Interviewer: The target is a TetR/AcrR family transcriptional regulator C-terminal ligand-binding domain-containing protein from Microbispora fusca, and the sequence may be one domain of it: MQAPELTFAVPDTGSLRGDLVELAKQIHRLLSDPANRRVITTVVSALPDRPATAEAAGRFFADRLGREQVVFDRAHARGELADAADSEMILDLLGGNLWFRTLVRAKSADDTYLERLVDTVLTGVAR
The starting binder is a nanobody, numbered straight through from its first residue: QVQLQESGGGLVQPGGSLRLSCAASGTITFDFMAGWYRQAPGKERELVASIILEDSTFYAESVEGRFTISRDNVKNTLYLQMNSLKPEDTAMYYCRDVETDSWGQGTQVTVSS

Designer: Each effect I report rests on how a structure prediction model scores the interface, so structures and outcomes alike are computed, not measured.

Interviewer: The first candidate carries T100→R, in CDR3. What does T100 do beforehand?

Designer: It packs against the target's L6. With arginine there, the candidate ranks worse, and the parent stays. The model gives no reliable placement for R100, so its contacts can't be read. A likely reason is that a long, charged side chain is a poor match for a greasy leucine.

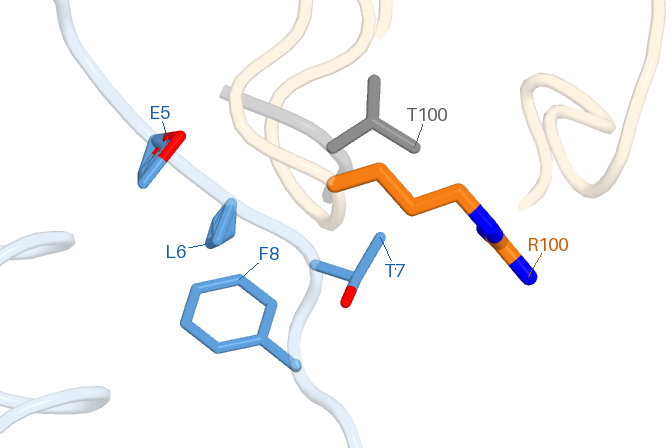
T100→R, with the old side chain in gray, the new one in orange and the target's E5, L6, T7 and F8 in blue. Throughout, dashed lines are the polar contacts of just the one model drawn; the text counts only contacts that most of the models share.

Interviewer: Next come three CDR3 swaps together: R96→L, E99→D and T100→Y. What is at stake?

Designer: A good deal. R96 forms a salt bridge with the target's D33 and a hydrogen bond to N36. E99 pairs with the target's R64, packs on F60 and shares a backbone-to-backbone hydrogen bond with T7. T100 touches L6. The candidate is strongly disfavored by the calculation, and the parent is kept. No trustworthy pose emerges. Leucine can't pair with D33, which may contribute, but the three swaps can't be separated.

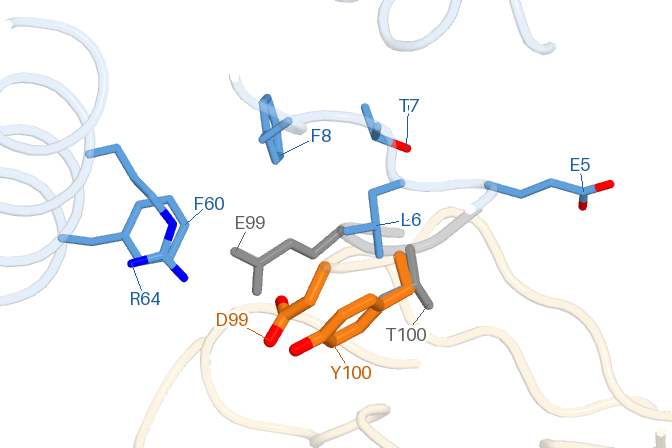
E99→D and T100→Y laid onto the earlier design's pose, near the target's E5, L6, T7, F8, F60 and R64.

Interviewer: Then V98→I, also in CDR3, which is a gentle change.

Designer: V98 packs on the target's N36, and its backbone hydrogen-bonds to T7. The swap is predicted to be neutral, so the parent doesn't change. I98 leans on the target's L30 instead, and the T7 bond is gone, while the binder's D55 gains a hydrogen bond to T53. Both side chains are greasy and similar in size, so a small effect is unsurprising.

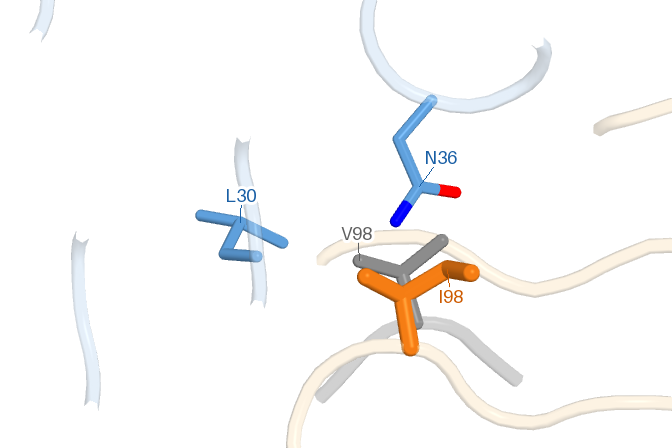
V98→I beside the target's L30 and N36.

Interviewer: What about M33→D, in CDR1?

Designer: M33 packs on the target's V39. Predicted binding is far weaker with aspartate, and the swap is dropped. The model finds no dependable position for D33 of the binder. The probable cause is a negative charge placed against a greasy surface that offers it no partner.

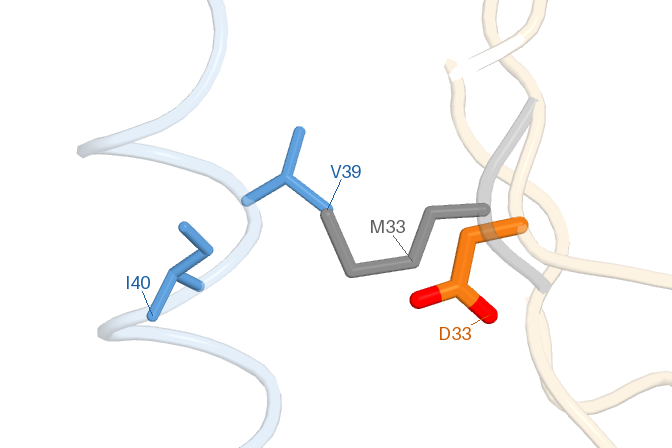
M33→D laid onto the earlier design's pose, facing the target's V39 and I40.

Interviewer: The following candidate changes CDR2 in three places: I52→L, E54→I and F58→N.

Designer: I52 packs on the target's V43. E54 forms a salt bridge with R59 and rests on A56. F58 packs across T42, V43, A46 and R50. Together the swaps are predicted to be highly deleterious, and the parent holds. The new contacts can't be read with confidence. Isoleucine at 54 can't pair with R59, a plausible part of the loss, but nothing here isolates it.

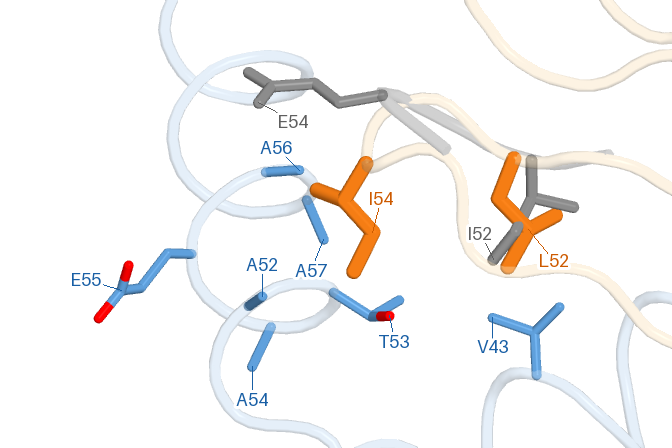
I52→L and E54→I laid onto the earlier design's pose, with the target's V43, A52, T53, A54, E55, A56 and A57.

Interviewer: Back to CDR1, now with the opposite charge: M33→R.

Designer: The residue being replaced is the same methionine on the target's V39. The candidate ranks far worse, so M33 remains. Again the pose is too uncertain to interpret. Since aspartate also fails here, the trouble is probably charge itself rather than its sign.

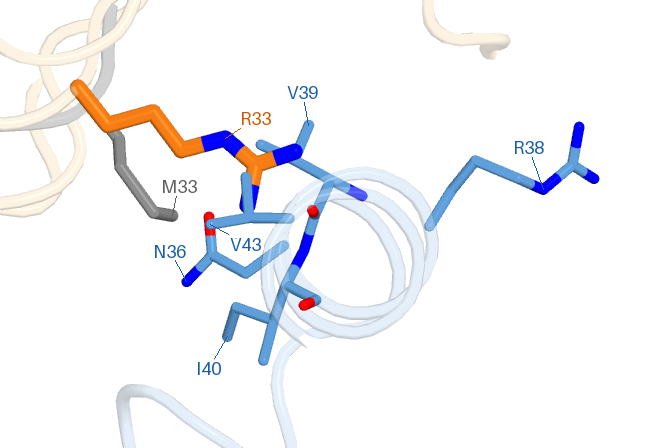
M33→R laid onto the earlier design's pose, near the target's N36, R38, V39, I40 and V43.

Interviewer: Another triple: I52→Y and L53→K in CDR2, with R96→L in CDR3.

Designer: I52 sits on the target's V43, L53 packs on A56, A57 and F60, and R96 holds D33 and N36. The modelled interaction gets weaker, and the parent survives. No firm pose comes back. K53 would bring a charge to a greasy patch, which may hurt, though the blame can't be divided among the three.

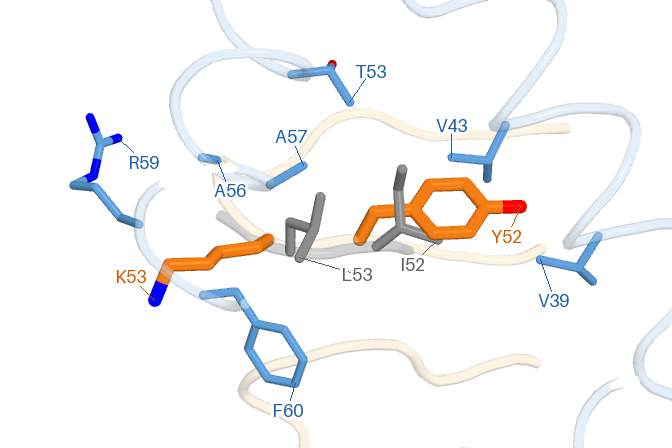
I52→Y and L53→K laid onto the earlier design's pose, with the target's V39, V43, T53, A56, A57, R59 and F60.

Interviewer: R96 also gets a swap on its own, R96→K.

Designer: Here the old residue has its salt bridge to the target's D33 and its hydrogen bond to N36. This one ranks better and becomes the new parent. K96 keeps the salt bridge and packs on the target's A35. Elsewhere, M33 now reaches V43, I52 reaches T53, and the binder's D101 hydrogen-bonds to N36. Keeping the positive charge opposite D33 probably matters. Why lysine beats arginine is less clear from the contacts.

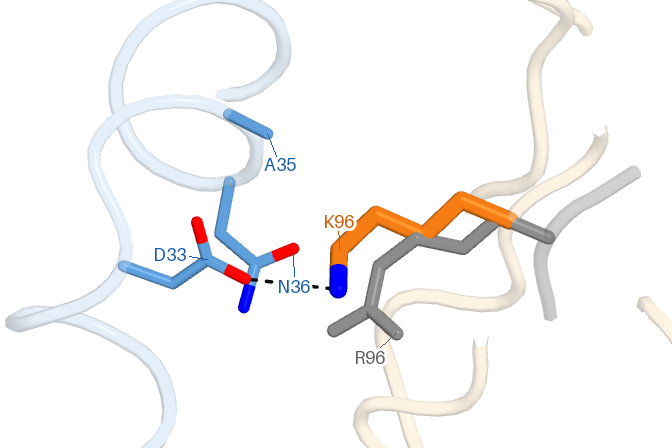
R96→K beside the target's D33, A35 and N36.

Interviewer: With K96 in place, M33→Y is tried.

Designer: In this parent M33 packs on the target's V39, I40 and V43. The tyrosine is disfavored by the calculation, so methionine stays. Y33 hydrogen-bonds to the target's E5 and packs on E5, L6 and V39, and the whole binder settles differently. It probably gives up too much greasy contact, with I40 and V43 both lost, although the shifted pose blurs the comparison.

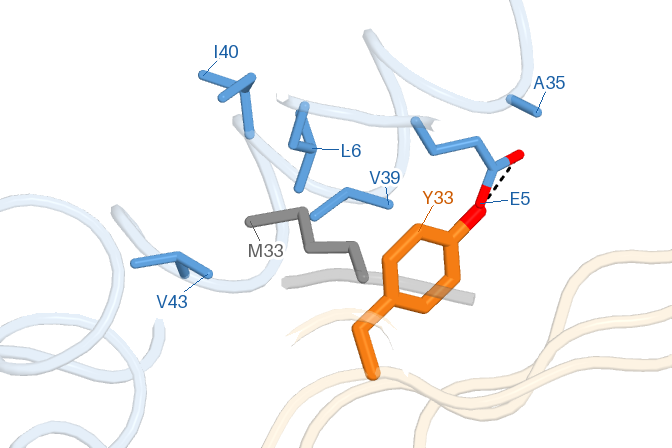
M33→Y with the target's E5, L6, A35, V39, I40 and V43.

Interviewer: Now G26→Y in CDR1, joined by I52→H and S56→R in CDR2.

Designer: G26 has no steady contact with the target. I52 packs on V43 and T53, while S56 packs on T53 and hydrogen-bonds to it. Predicted binding is much weaker, and the parent is unchanged. The model commits to no clear arrangement. Histidine is more polar than isoleucine, a possible handicap beside V43, but the combination hides each swap's share.

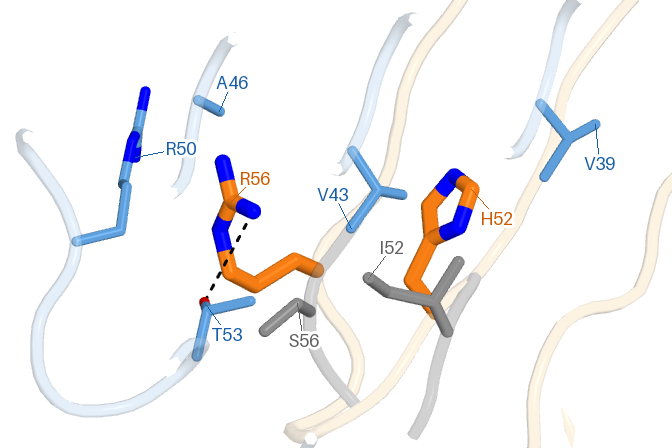
I52→H and S56→R with the target's V39, V43, A46, R50 and T53.

Interviewer: E99→L comes alone, in CDR3.

Designer: E99 makes a salt bridge with the target's R64. Replacing it is predicted to be severely deleterious in this parent, which is retained. L99 has no reliable placement. Leucine can't pair with a positive charge, so losing that partnership may be part of the story.

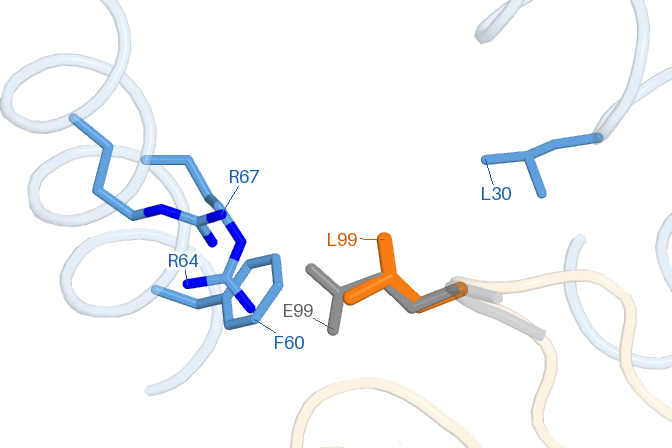
E99→L laid onto the earlier design's pose, near the target's L30, F60, R64 and R67.

Interviewer: And F58→Y in CDR2, where one ring replaces another?

Designer: F58 packs on the target's T42, V43, A46 and R50. The candidate ranks worse, and F58 stays. Y58 keeps only the T42 contact. That lost packing fits the result, but the contacts don't explain why so similar a ring loses so much.

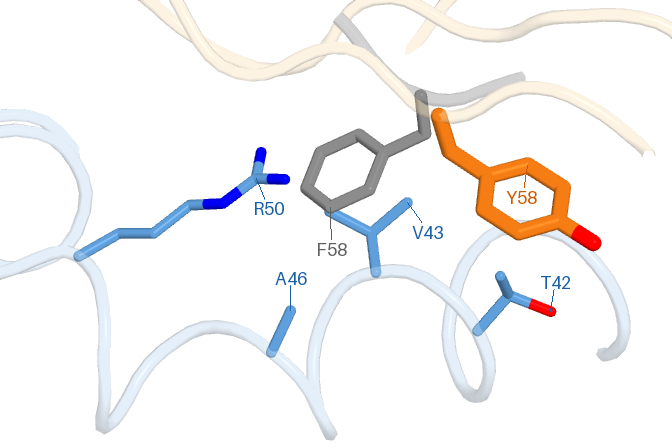
F58→Y with the target's T42, V43, A46 and R50.

Interviewer: S56→G, also in CDR2, removes a side chain altogether.

Designer: S56 hydrogen-bonds to the target's T53 and packs on it. Without it, the modelled interaction gets weaker, and the swap isn't adopted. G56 only grazes R50 and T53, and I52 lets go of T53 as well, although E99 picks up packing on F60. Glycine has no hydroxyl to offer, the likeliest reason for the drop.

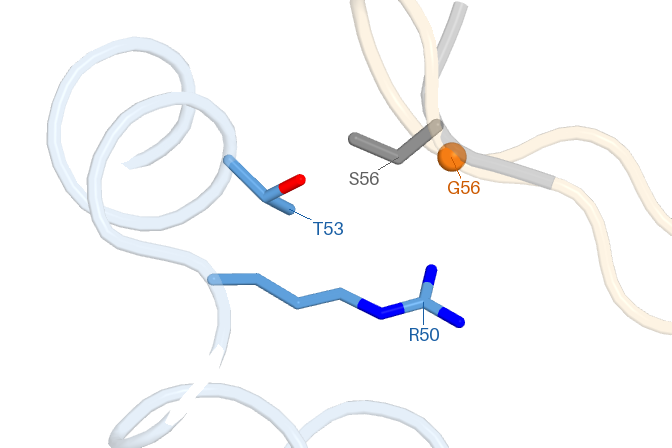
S56→G beside the target's R50 and T53.

Interviewer: I52→T is next, a smaller side chain at a CDR2 position we've met in combinations.

Designer: I52 rests on the target's V43 and T53. Threonine ranks far worse, leaving the parent as it was. T52 still touches V43 but loses T53. It is smaller and more polar, so it probably fills this greasy spot poorly.

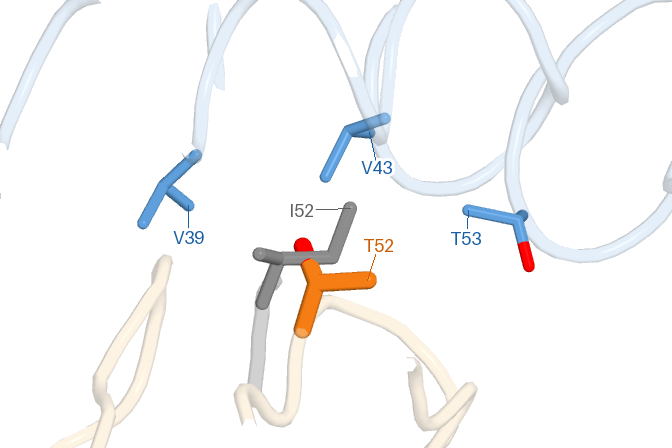
I52→T with the target's V39, V43 and T53.

Interviewer: Then S56→E in CDR2, with V98→N and E99→M in CDR3.

Designer: S56 has its T53 contacts, V98 packs on the target's N36, and E99 pairs with R64. This trio is predicted to be deleterious, and none of it is carried forward. The binder shifts to a different pose. E56 makes only slight contact with T42, N98 hydrogen-bonds through its backbone to R64, and M99 packs on R59 and F60 with a backbone hydrogen bond to R64. The loss of S56's hydrogen bond may count, but the shift prevents a clean assignment.

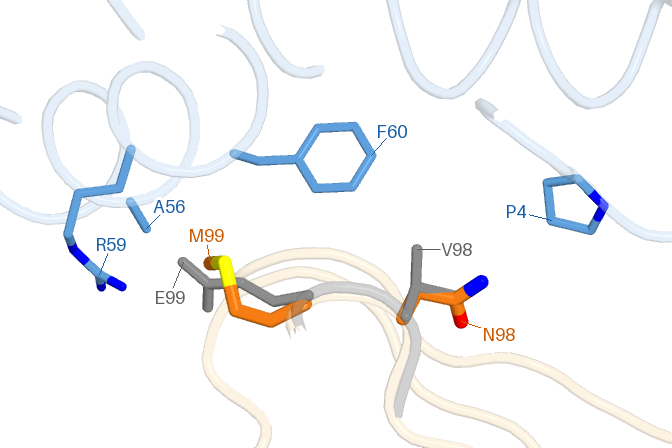
V98→N and E99→M, with the old binder laid onto the new pose, near the target's P4, A56, R59 and F60.

Interviewer: Position 52 gets a larger side chain next: I52→F.

Designer: The old isoleucine again packs on V43 and T53. Phenylalanine is favored by the calculation, and this candidate is the new parent. F52 keeps both contacts and adds the target's A57. S56 gains a hydrogen bond to R50, while V98 loses its packing on N36. A bigger, fully greasy ring probably covers more of this surface.

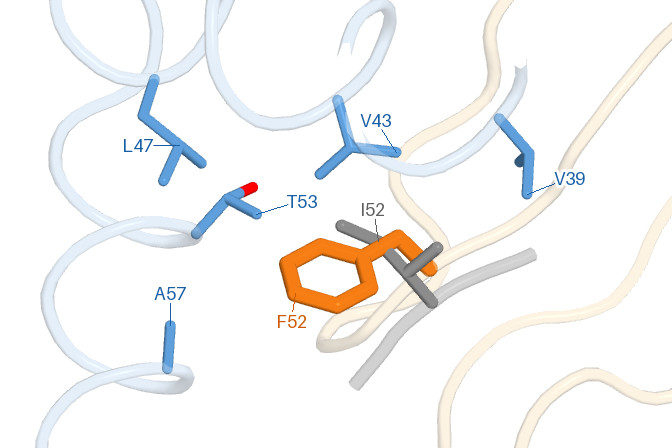
I52→F with the target's V39, V43, L47, T53 and A57.

Interviewer: From that parent, three swaps arrive at once: F58→N in CDR2, plus E99→L and D101→L in CDR3.

Designer: F58 packs on T42, V43, A46 and R50. E99 packs on the target's F8 and pairs with R64. D101 hydrogen-bonds to N36 but sits near D33, which has the same charge. The trio ranks better and becomes the parent. N58 keeps T42 and hydrogen-bonds to R50. L99 packs on L6 and F8 and shares a backbone-to-backbone hydrogen bond with L6, and L101 packs on L6 too. V2 and T27 both gain contact with E5, V98's backbone bonds to N36, and S56 loses its hydrogen bond to T53. Two leucines meeting a greasy stretch is a reasonable explanation, but no single swap earns the credit. L99 alone did badly in an earlier parent, so its setting seems to matter.

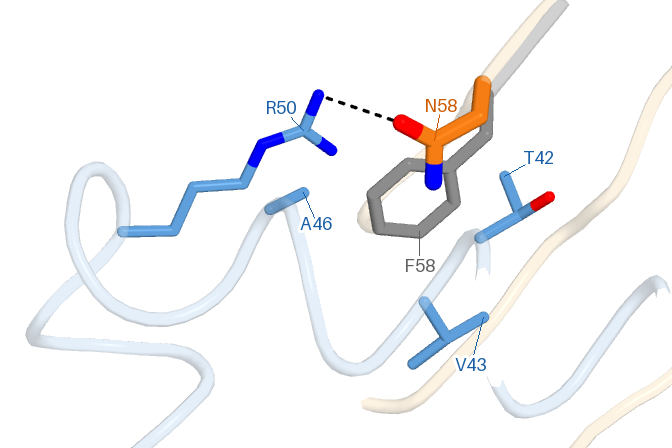
F58→N with the target's T42, V43, A46 and R50.

Interviewer: V98→Y puts a large ring in CDR3.

Designer: V98 packs on the target's N36 and hydrogen-bonds to it through its backbone. Predicted binding is far weaker with tyrosine, and valine is kept. Y98 can't be placed with confidence. Its bulk is the likely problem, given that the slightly larger isoleucine was tolerated earlier.

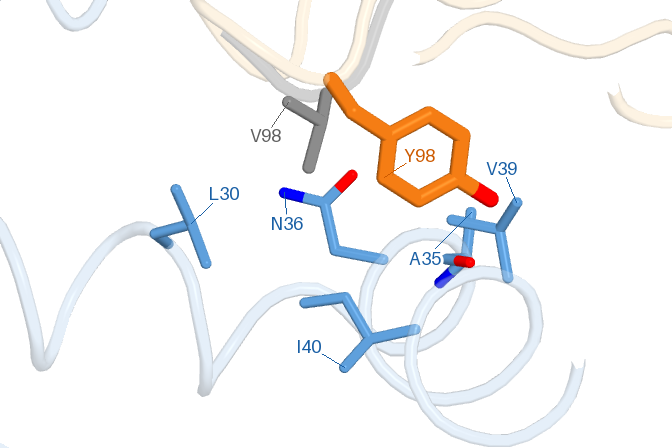
V98→Y laid onto the earlier design's pose, near the target's L30, A35, N36, V39 and I40.

Interviewer: And S102→I, near the end of CDR3?

Designer: S102 has no steady contact with the target. The swap ranks worse, and the parent stands. I102 does pack on the target's P4, but L99 loses both its backbone pairing and its packing with L6, and L101 leaves L6 too. One new greasy contact probably doesn't repay those losses.

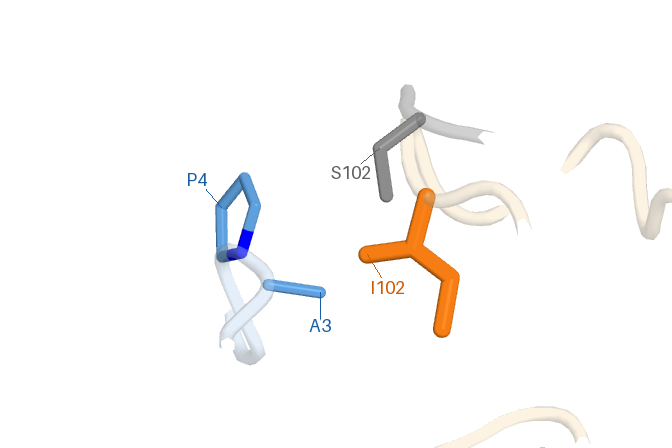
S102→I beside the target's A3 and P4.

Interviewer: Which design finishes on top?

Designer: The parent from the F58→N, E99→L and D101→L candidate, which also carries R96→K and I52→F. It ranks far better than the start, and its modelled interface is confident. Its sequence: QVQLQESGGGLVQPGGSLRLSCAASGTITFDFMAGWYRQAPGKERELVASIFLEDSTNYAESVEGRFTISRDNVKNTLYLQMNSLKPEDTAMYYCKDVLTLSWGQGTQVTVSS

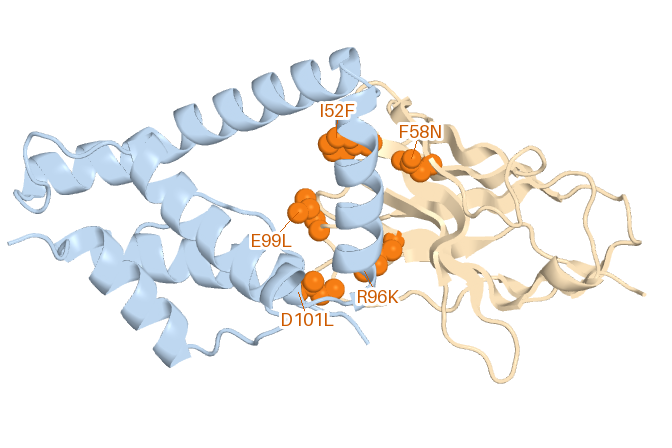
The whole final complex, with the target in pale blue, the binder in pale orange and the side chains that differ from the start as orange spheres.

Interviewer: So what does this target want from a binder?

Designer: The predictions favor a greasy center with a few well-placed polar partners around it. At 33, they favor methionine against V39, I40 and V43; both charges and tyrosine do worse. At 52, they favor a large, fully greasy side chain: phenylalanine beats isoleucine, and threonine falls well short. L53 packs on A56, A57 and F60, and its only replacement, lysine, came in a losing group.

At 96, the predictions favor a positive charge facing D33, with lysine ahead of arginine. Leucine there appears only in losing combinations. E54 offers the opposite match, a negative charge for R59, though its one swap was also tested in company. At 56, a small hydroxyl side chain that can bond with T53 or R50 looks useful: glycine does worse, and the larger charged residues lose within groups.

Position 98 favors a modest greasy residue. Isoleucine is about equal to valine, and tyrosine is much worse. Around L6 and F8, leucines at 99 and 101 work in the final setting, but L99 failed alone in an earlier one, so they are best treated as a set with N58. Position 58 itself stays open: tyrosine loses to phenylalanine, while asparagine appears in one losing group and one winning group.

What to avoid, on these predictions, is charge against the V39 patch, bulk at 98, and new contacts at the edge, as at 102, that cost the CDR3 leucines their hold on L6.